The target was an L,D-transpeptidase from Bacillota, a member of an enzyme family that cross-links bacterial cell wall peptidoglycan. The site lay across several of its β-strands and the adjoining loops.

Target sequence: MRRPRCNRANCRIIVNTCTHKLHLIIDDNLYKSYPIAVGKMLDKIHPSTYEIVDKKCNPGGRYGARWIGLNKKHYGIHGTDDPFSIGRSVSHGCIRVHNKDILNLVRYVWVGTRVKIV

Starting design, an 80-residue helical minibinder: SVKKIRKIVRLLLRMVIKILEKDDDKEKAKKLLKKLYSARKYFKSIAKNSSDKKVKKFAEDRIDFLDSLILMVEKKAKKQ

Folding the sequences together gives this model.
């Protein structure tokens, strides 16, 4: 299957903190879903729409392979050094994904991509 | 079929986004929930009855996605 390209107008992310899933939406259709961990900071978040403001390689430590920063201070989607945390609510970070998944996800998202957290 | 599943998901997602962006009444949310549950039943039937493993997985992934959409719309319908 051919890999679609995202742009700011046709891509969005939906993060479901109850089901522990991140859904990548391209052209108003589900492209891929990723299992996630939700950090304590995110447990207190009112559902809202955010947007990606930066991407970083090798953020270090518990942040794993990549960091994707949101337009709310300290909110981000990142990898992990603890894969057993995936699918759970944890005490650190915002939205964690497996390192293989964050490496895949960063190929499709850009500064300005909308992120809905529910 | 995969094409039909994609069409249904796209339609429902657009309706969900509209409801979440507007302060719509609870009746529209309840009607959308019925459509979401109907689609879920249909996808579940496809997943059970298909002999093609790729079609089964495709349908199952969309059931999971519909469950996320259902949760979002249920919160909207029950607000207050």
């Amino acid at each position: 299957m051919r890999r679609p390209r995202c742009n700011r107008a046709n891509c969005r992310i939906i993060v479901n903190t109850c089901t522990h899933k991140l859904h990548l939406i391209i052209d108003d259709n589900l492209y891929k879903s990723y299992p996630i961990a939700v950090g304590k900071m995110l447990d207190k978040i009112h559902p809202s729409t955010y947007e990606i403001v930066d991407k970083k390689c090798n953020p270090g430590g518990r942040y794993g392979a990549r960091w994707i920063g949101l337009n709310k201070k300290h909110y981000g989607i990142h990898g992990t050094d603890d894969p057993f945390s995936i699918g759970r609510s944890v005490s650190h970070g915002c939205i964690r994904v497996h390192n293989k998944d964050i490496l895949n996800l960063v190929r499709y998202v850009w500064v300005g991509t909308r992120v809905k957290i529910v | 079929s995969v094409k039909k599943i994609r069409k249904i998901v796209r339609l429902l997602l657009r309706m969900v986004i509209k409801i979440l962006e507007k302060d719509d009444d609870k009746e529209k949310a309840k009607k959308l929930l019925k459509k979401l549950y109907s689609a879920r039943k249909y996808f579940k039937s496809i997943a059970k009855n298909s002999s093609d493993k790729k079609v089964k997985k495709f349908a199952e992934d969309r059931i999971d996605f519909l469950d996320s959409l259902i949760l979002m719309v249920e919160k909207k319908a029950k607000k207050q």

On the target, nonpolar I14, I25, L30 and V118 lay among polar N16, T19, H23 and N29, basic R12, K21, R114 and K116, and acidic D27 and D28. The binder faced this surface with helices 1 and 3. All structures and binding outcomes described here were computed, and none was measured experimentally. Each variant carried substitutions in the best binder up to that point, called the parent.

The first variant was R10Q+F65W. In helix 1, R10 had hydrogen-bonded to the backbone of target D27 and rested against D28, while F65 in helix 3 had covered target H23, I25 and L30. The variant was predicted to bind far worse and could not be placed reliably on the target. An oversized indole at position 65, the loss of the arginine's loop contact, or both may have been responsible.

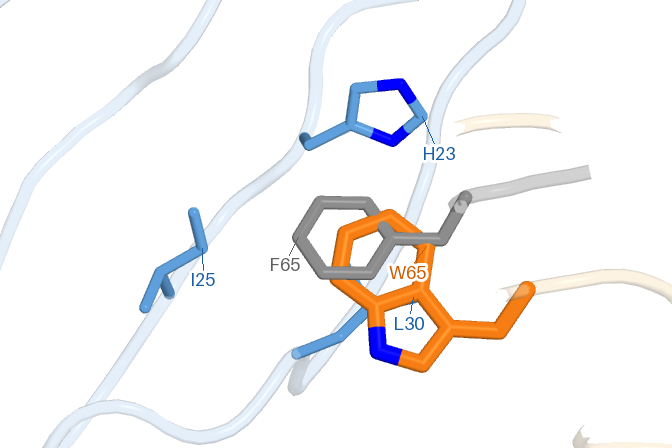
F65W beside target H23, I25 and L30, with the old side chain in gray, the new one in orange and target residues in blue. Here and below, any dashes link polar atoms that lie close in one sampled model; the text goes by what most predictions agree on, which may be fewer bonds.

I17V+L71I altered the binder residues lying against target R12 and C18, respectively. Predicted binding was essentially unchanged, and the parent was retained. V17 only grazed target R12, I71 only grazed target N16 and C18, and binder R10 and S68 lost some packing. Close contact at positions 17 and 71 therefore seemed to contribute little.

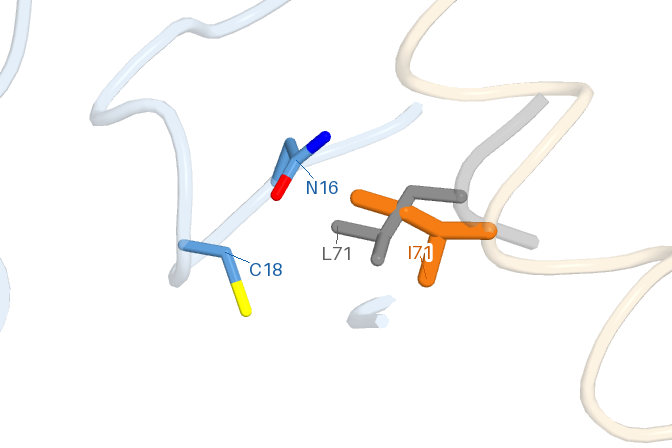
L71I with target N16 and C18.

In R6S+I17D+F65W, the replaced residues had supplied a backbone hydrogen bond to target N29 (R6), contact with target R12 (I17) and cover for target H23, I25 and L30 (F65). The combination was computed to be strongly unfavorable, and no dependable binding geometry emerged. The recurrence of W65 cast suspicion on its bulk, although the other substitutions could also have contributed.

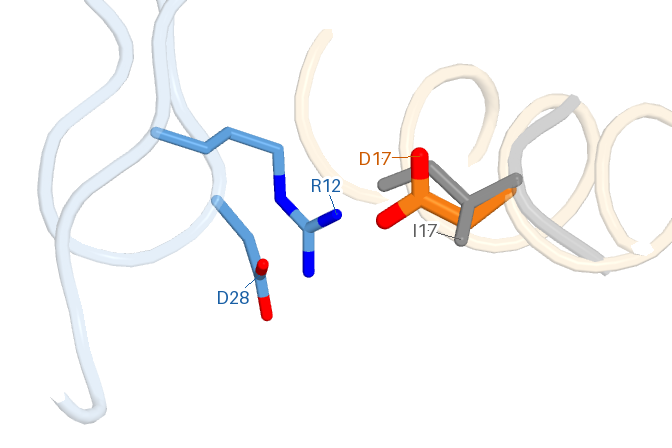
I17D laid onto the parent's pose, with target R12 and D28.

R10K+K56R exchanged the arginine on the target's D27–D28 loop and a helix 3 lysine with no stable target contact. Predicted binding was reduced. K10 still lay against target D28 but lost the hydrogen bond to the D27 backbone, and R56 stayed out of the interface. Because the charge was preserved, the reach and hydrogen-bonding geometry of the guanidinium group probably mattered at position 10.

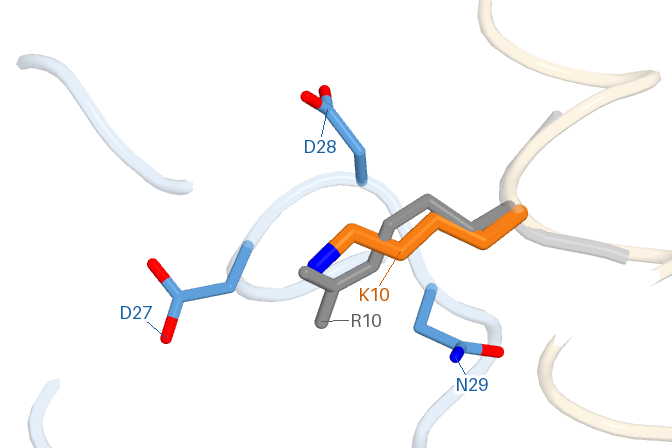
R10K with target D27, D28 and N29.

V9N+R10K paired the same replacement of R10 with a change to its neighbor V9, which had brushed target N29. This variant was also predicted to bind worse. N9 found no lasting partner, and K10 touched target D28 and N29 without bonding to D27. A new salt bridge between binder E21 and target R12 did not compensate, and the shared R10K was the likeliest cause of both declines.

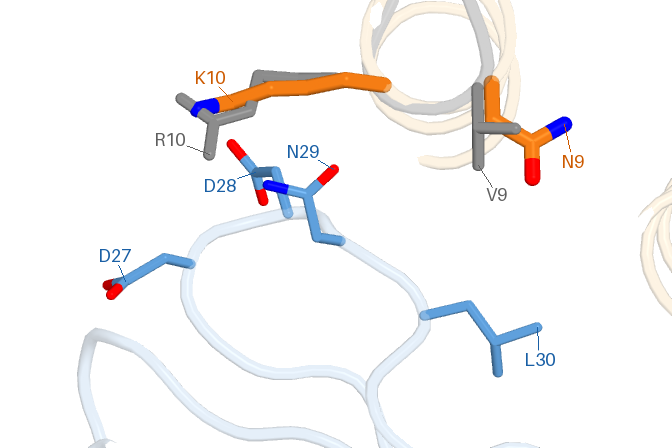
V9N+R10K with target D27, D28, N29 and L30.

F65L+K75Q replaced the aromatic ring over target H23, I25 and L30, along with a helix 3 lysine at the fringe of target C18 and V118. Predicted binding was improved, and the variant became the parent. L65 kept contact with target H23 and I25, and Q75 settled against target P47. Binder E21 gained a salt bridge to target R114 and binder M72 reached target K116, while S68 stopped packing against target H23. A smaller hydrophobic residue may have seated helix 3 better on the strands, but its effect could not be separated from that of K75Q.

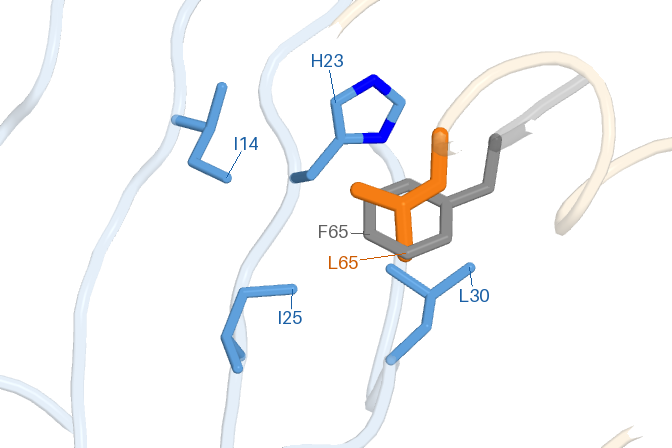
F65L with target I14, H23, I25 and L30.

R62H+S68A changed two polar residues of helix 3. R62 had lain against target L30 and hydrogen-bonded to its backbone, and S68 had hydrogen-bonded to target N16 and H23. The pair was computed to be favorable and was carried forward. H62 stayed on target L30, and A68 made only light contact with target I14, N16 and V118. Nearby, binder D64 gave up its salt bridge to target K21 and hydrogen-bonded to N16, while binder D61 took over the bridge and met target S33. Removing the serine hydroxyl may have freed the target's polar groups for D64, although neither substitution was tested alone.

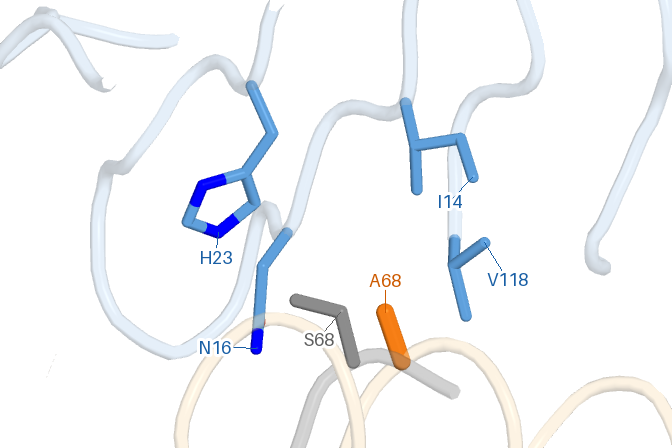
S68A with target I14, N16, H23 and V118.

R6F+D61E modified R6, by then only skimming target N29 and L30, and D61, the partner of target K21 and S33. Predicted binding was sharply reduced. F6 rested on target N29, whereas E61 lost the salt bridge and made only glancing contact with target H23, L30 and S33. Glutamate's extra methylene may have fitted poorly here, though an aromatic ring beside a polar loop could also have been costly.

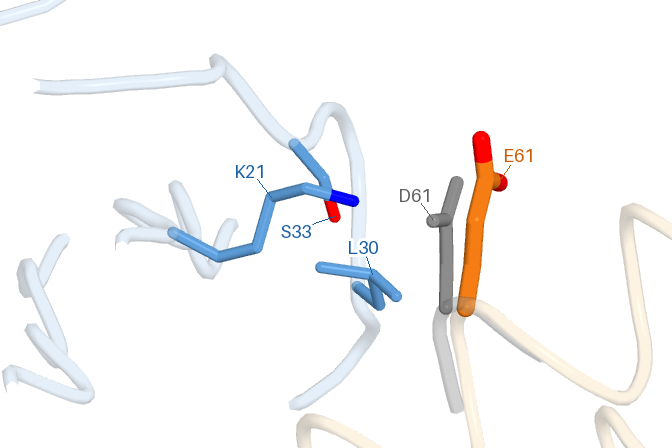
D61E with target K21, L30 and S33.

I19F+E21D involved two helix 1 residues, of which I19 had no stable target contact and E21 now only loosely approached target R12 and R114. The variant was predicted to bind about as well as the parent and was not kept. Neither new side chain engaged the target consistently, which probably explained the neutral result.

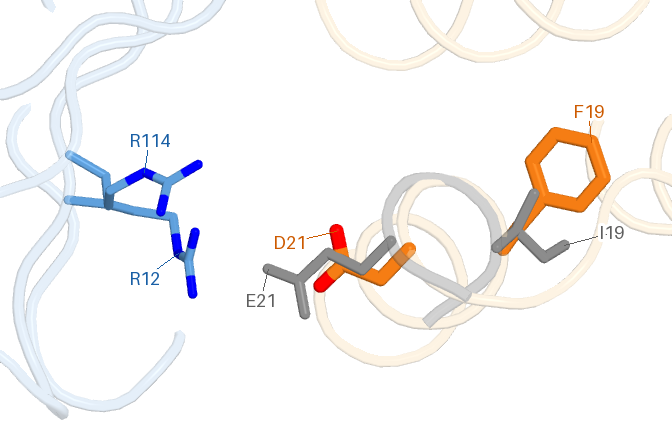
I19F+E21D with target R12 and R114.

In R14K+L65E, the original helix 1 arginine had formed a salt bridge with target D28, and the leucine had sat on target I14, H23 and I25. This variant was predicted to bind much worse, with no well-defined position on the target. Burying a carboxylate against isoleucines would be expected to carry a large desolvation penalty, and a weaker interaction with target D28 may have added to it.

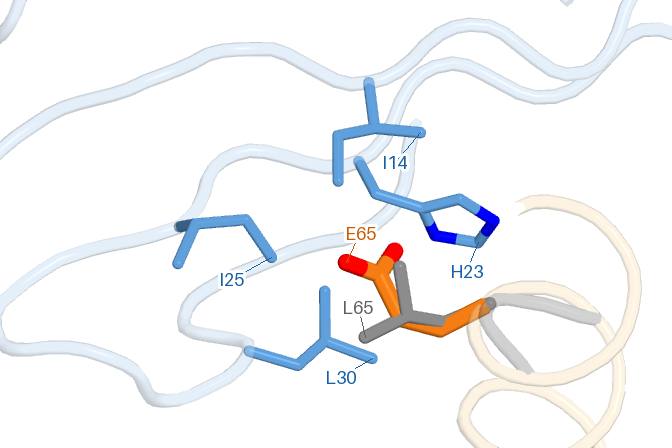
L65E laid onto the parent's pose, with target I14, H23, I25 and L30.

D61E+D64N+L65K altered the middle of helix 3. D61 had paired with target K21, D64 had hydrogen-bonded to target N16, T19 and H23, and L65 had covered target I14, H23 and I25. The set was computed to be highly unfavorable. The binder shifted, E61 and N64 disengaged, and K65 reached the backbone of target L30. Binder L20 moved onto target K116 and V118 as M72 left them. The nonpolar patch seemed to accept a positive charge no more readily than a negative one, although the loss of the aspartates' contacts was an equally plausible cause.

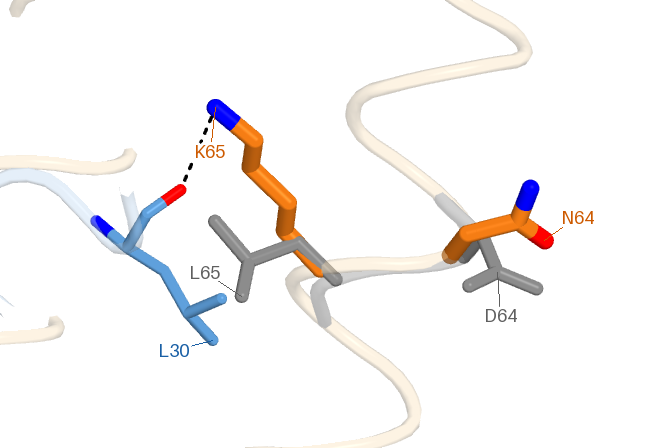
D64N and L65K near target L30, with the parent binder laid onto the variant's pose.

V9N+L13K replaced V9, then marginally in contact with target D28, and L13, which had lain against target I25 and D28. Predicted binding was greatly reduced, and the arrangement of the complex became uncertain. Although target D28 offered a possible charge partner, lysine probably could not replace leucine's nonpolar contact with I25. A contribution from V9N was not excluded.

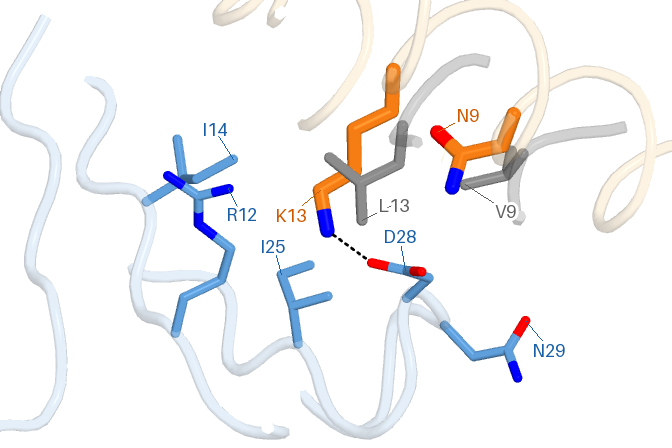
V9N+L13K with target R12, I14, I25, D28 and N29.

R6S+H62F+D64Y affected a light contact with target N29 and L30 (R6), a closer one with L30 (H62) and the hydrogen bonds to target N16, T19 and H23 (D64). The resulting design was predicted to bind far worse. Y64 leaned on target T19 and K21 without those hydrogen bonds, S6 and F62 scarcely reached the target, and binder D61 lost its salt bridge. The likeliest explanation was that a bulky ring could not stand in for a compact carboxylate among these polar groups.

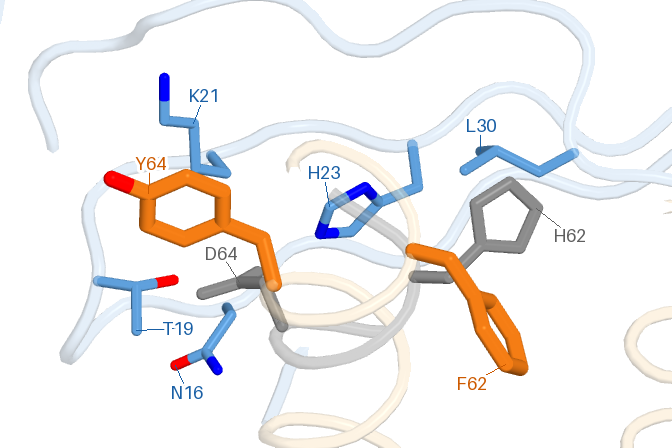
H62F and D64Y with target N16, T19, K21, H23 and L30.

D61E+H62N changed the aspartate facing target K21 and S33 and the histidine on target L30. It was computed to be unfavorable. E61 retained target S33 but not the salt bridge, N62 remained on L30, and binder R6 regained its backbone hydrogen bond to target N29. The longer acid again appeared to fit poorly, and a small polar amide may have been a weak partner for leucine.

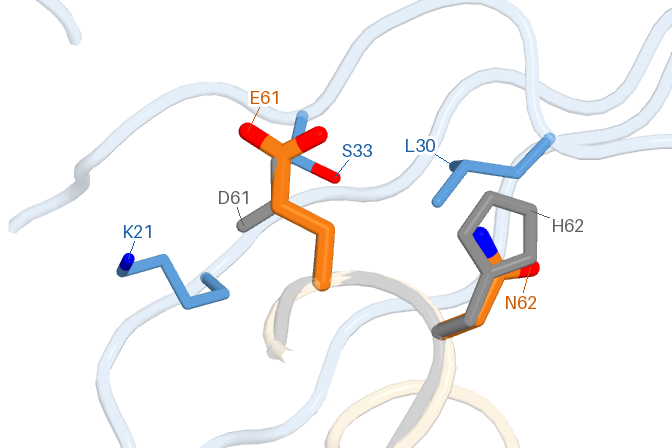
D61E+H62N with target K21, L30 and S33.

I17F+D61F put phenylalanines in place of I17, next to target R12, and D61, next to target K21 and S33. Predicted binding was reduced. F17 extended to target I14 as well as R12, and F61 turned toward target L30 and K32. Meanwhile, binder D64 lost its packing against target N16, and L65 lost contact with target I14. The rings may have gained their contacts at the expense of the fit at the center of the interface.

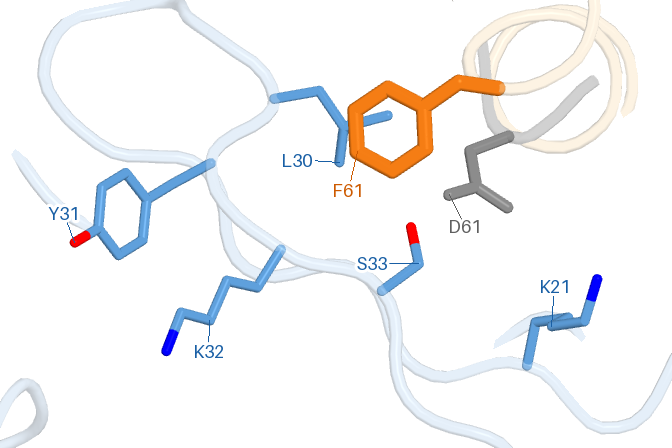
D61F with target K21, L30, Y31, K32 and S33.

In E21D+H62M+M72A, the original glutamate had hovered near target R12 and R114, the histidine had rested on target L30, and the methionine had spanned target I14, P47, K116 and V118. The variant was predicted to bind better and became the parent. D21 formed salt bridges with target R12 and R114, M62 lay on L30, and A72 only grazed K116 and V118. Binder R6, V9 and L13 gained contact with target N29, while D61 lost its salt bridge to target K21, which was evidently dispensable here. Because D21 had made no bridges in I19F+E21D, trimming M72 may have let helix 1 approach more closely. Methionine may also have suited target L30, and the individual effects remained unresolved.

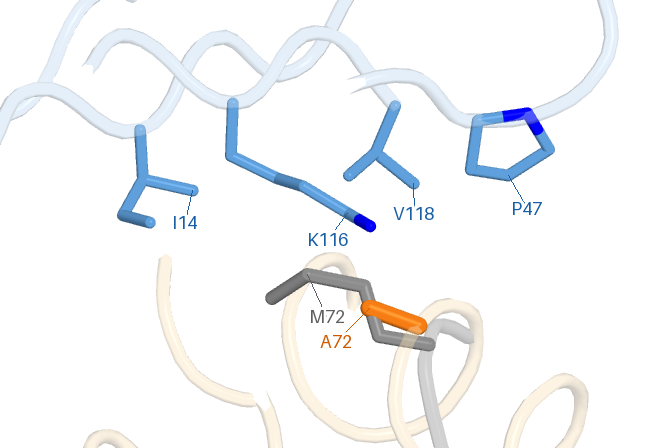
M72A with target I14, P47, K116 and V118.

R6D+L65W replaced R6, now hydrogen-bonded to target N29 and the L30 backbone, and L65, now in contact with target I14, H23, I25 and L30. Predicted binding was severely reduced, and no credible docked arrangement was found. Every variant containing W65 had behaved this way, suggesting that the indole was too large, although the charge reversal at position 6 may also have disrupted the loop contacts.

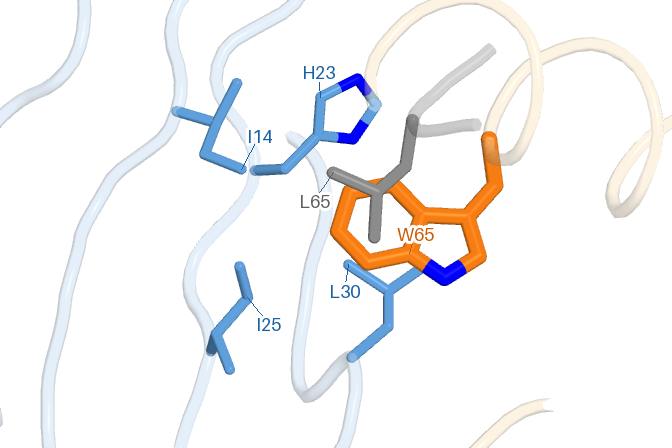
L65W with target I14, H23, I25 and L30.

The best design overall differed from the starting one by E21D+R62M+F65L+S68A+M72A+K75Q. It was predicted to bind far better than the starting design, and its interface was modelled with confidence.

Its sequence: SVKKIRKIVRLLLRMVIKILDKDDDKEKAKKLLKKLYSARKYFKSIAKNSSDKKVKKFAEDMIDLLDALILAVEQKAKKQ

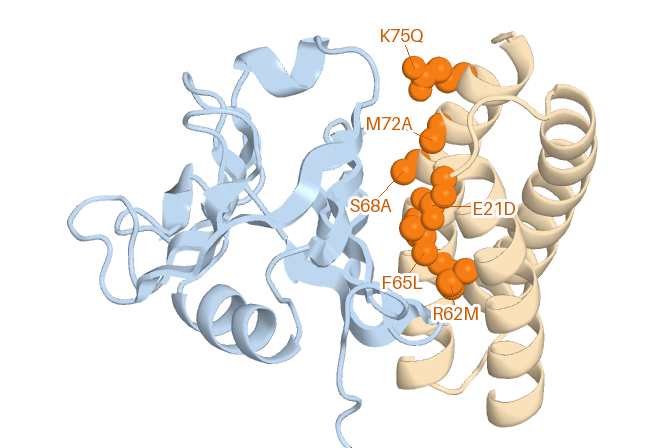
The whole final complex, with the target in pale blue, the binder in pale orange and side chains that differ from the start as orange spheres.

Taken together, the predictions favored a binder with medium-sized hydrophobic residues at the center of the interface: L65 on target I14, H23, I25 and L30, L13 on target I25, and M62 on target L30. Around these they favored short acidic side chains, with D64 hydrogen-bonding to target N16, T19 and H23, D61 beside target S33, and D21 pairing with target R12 and R114 when it could reach them. Arginine suited the target's D27–N29 loop, where binder R6 bonded to N29 and R14 paired with D28. Arginine also appeared preferable to lysine at position 10, although R10 was not among the best design's main contacts. Alanines at 68 and 72 and glutamine at 75 accompanied gains, while conservative changes at 17 and 71 made little difference.

Because substitutions always came in groups, these preferences were inferences. On that basis, the predictions argued against tryptophan or a charged residue at binder position 65, lysine at 13, a longer or aromatic side chain at 61, and asparagine or tyrosine in place of the aspartate at 64.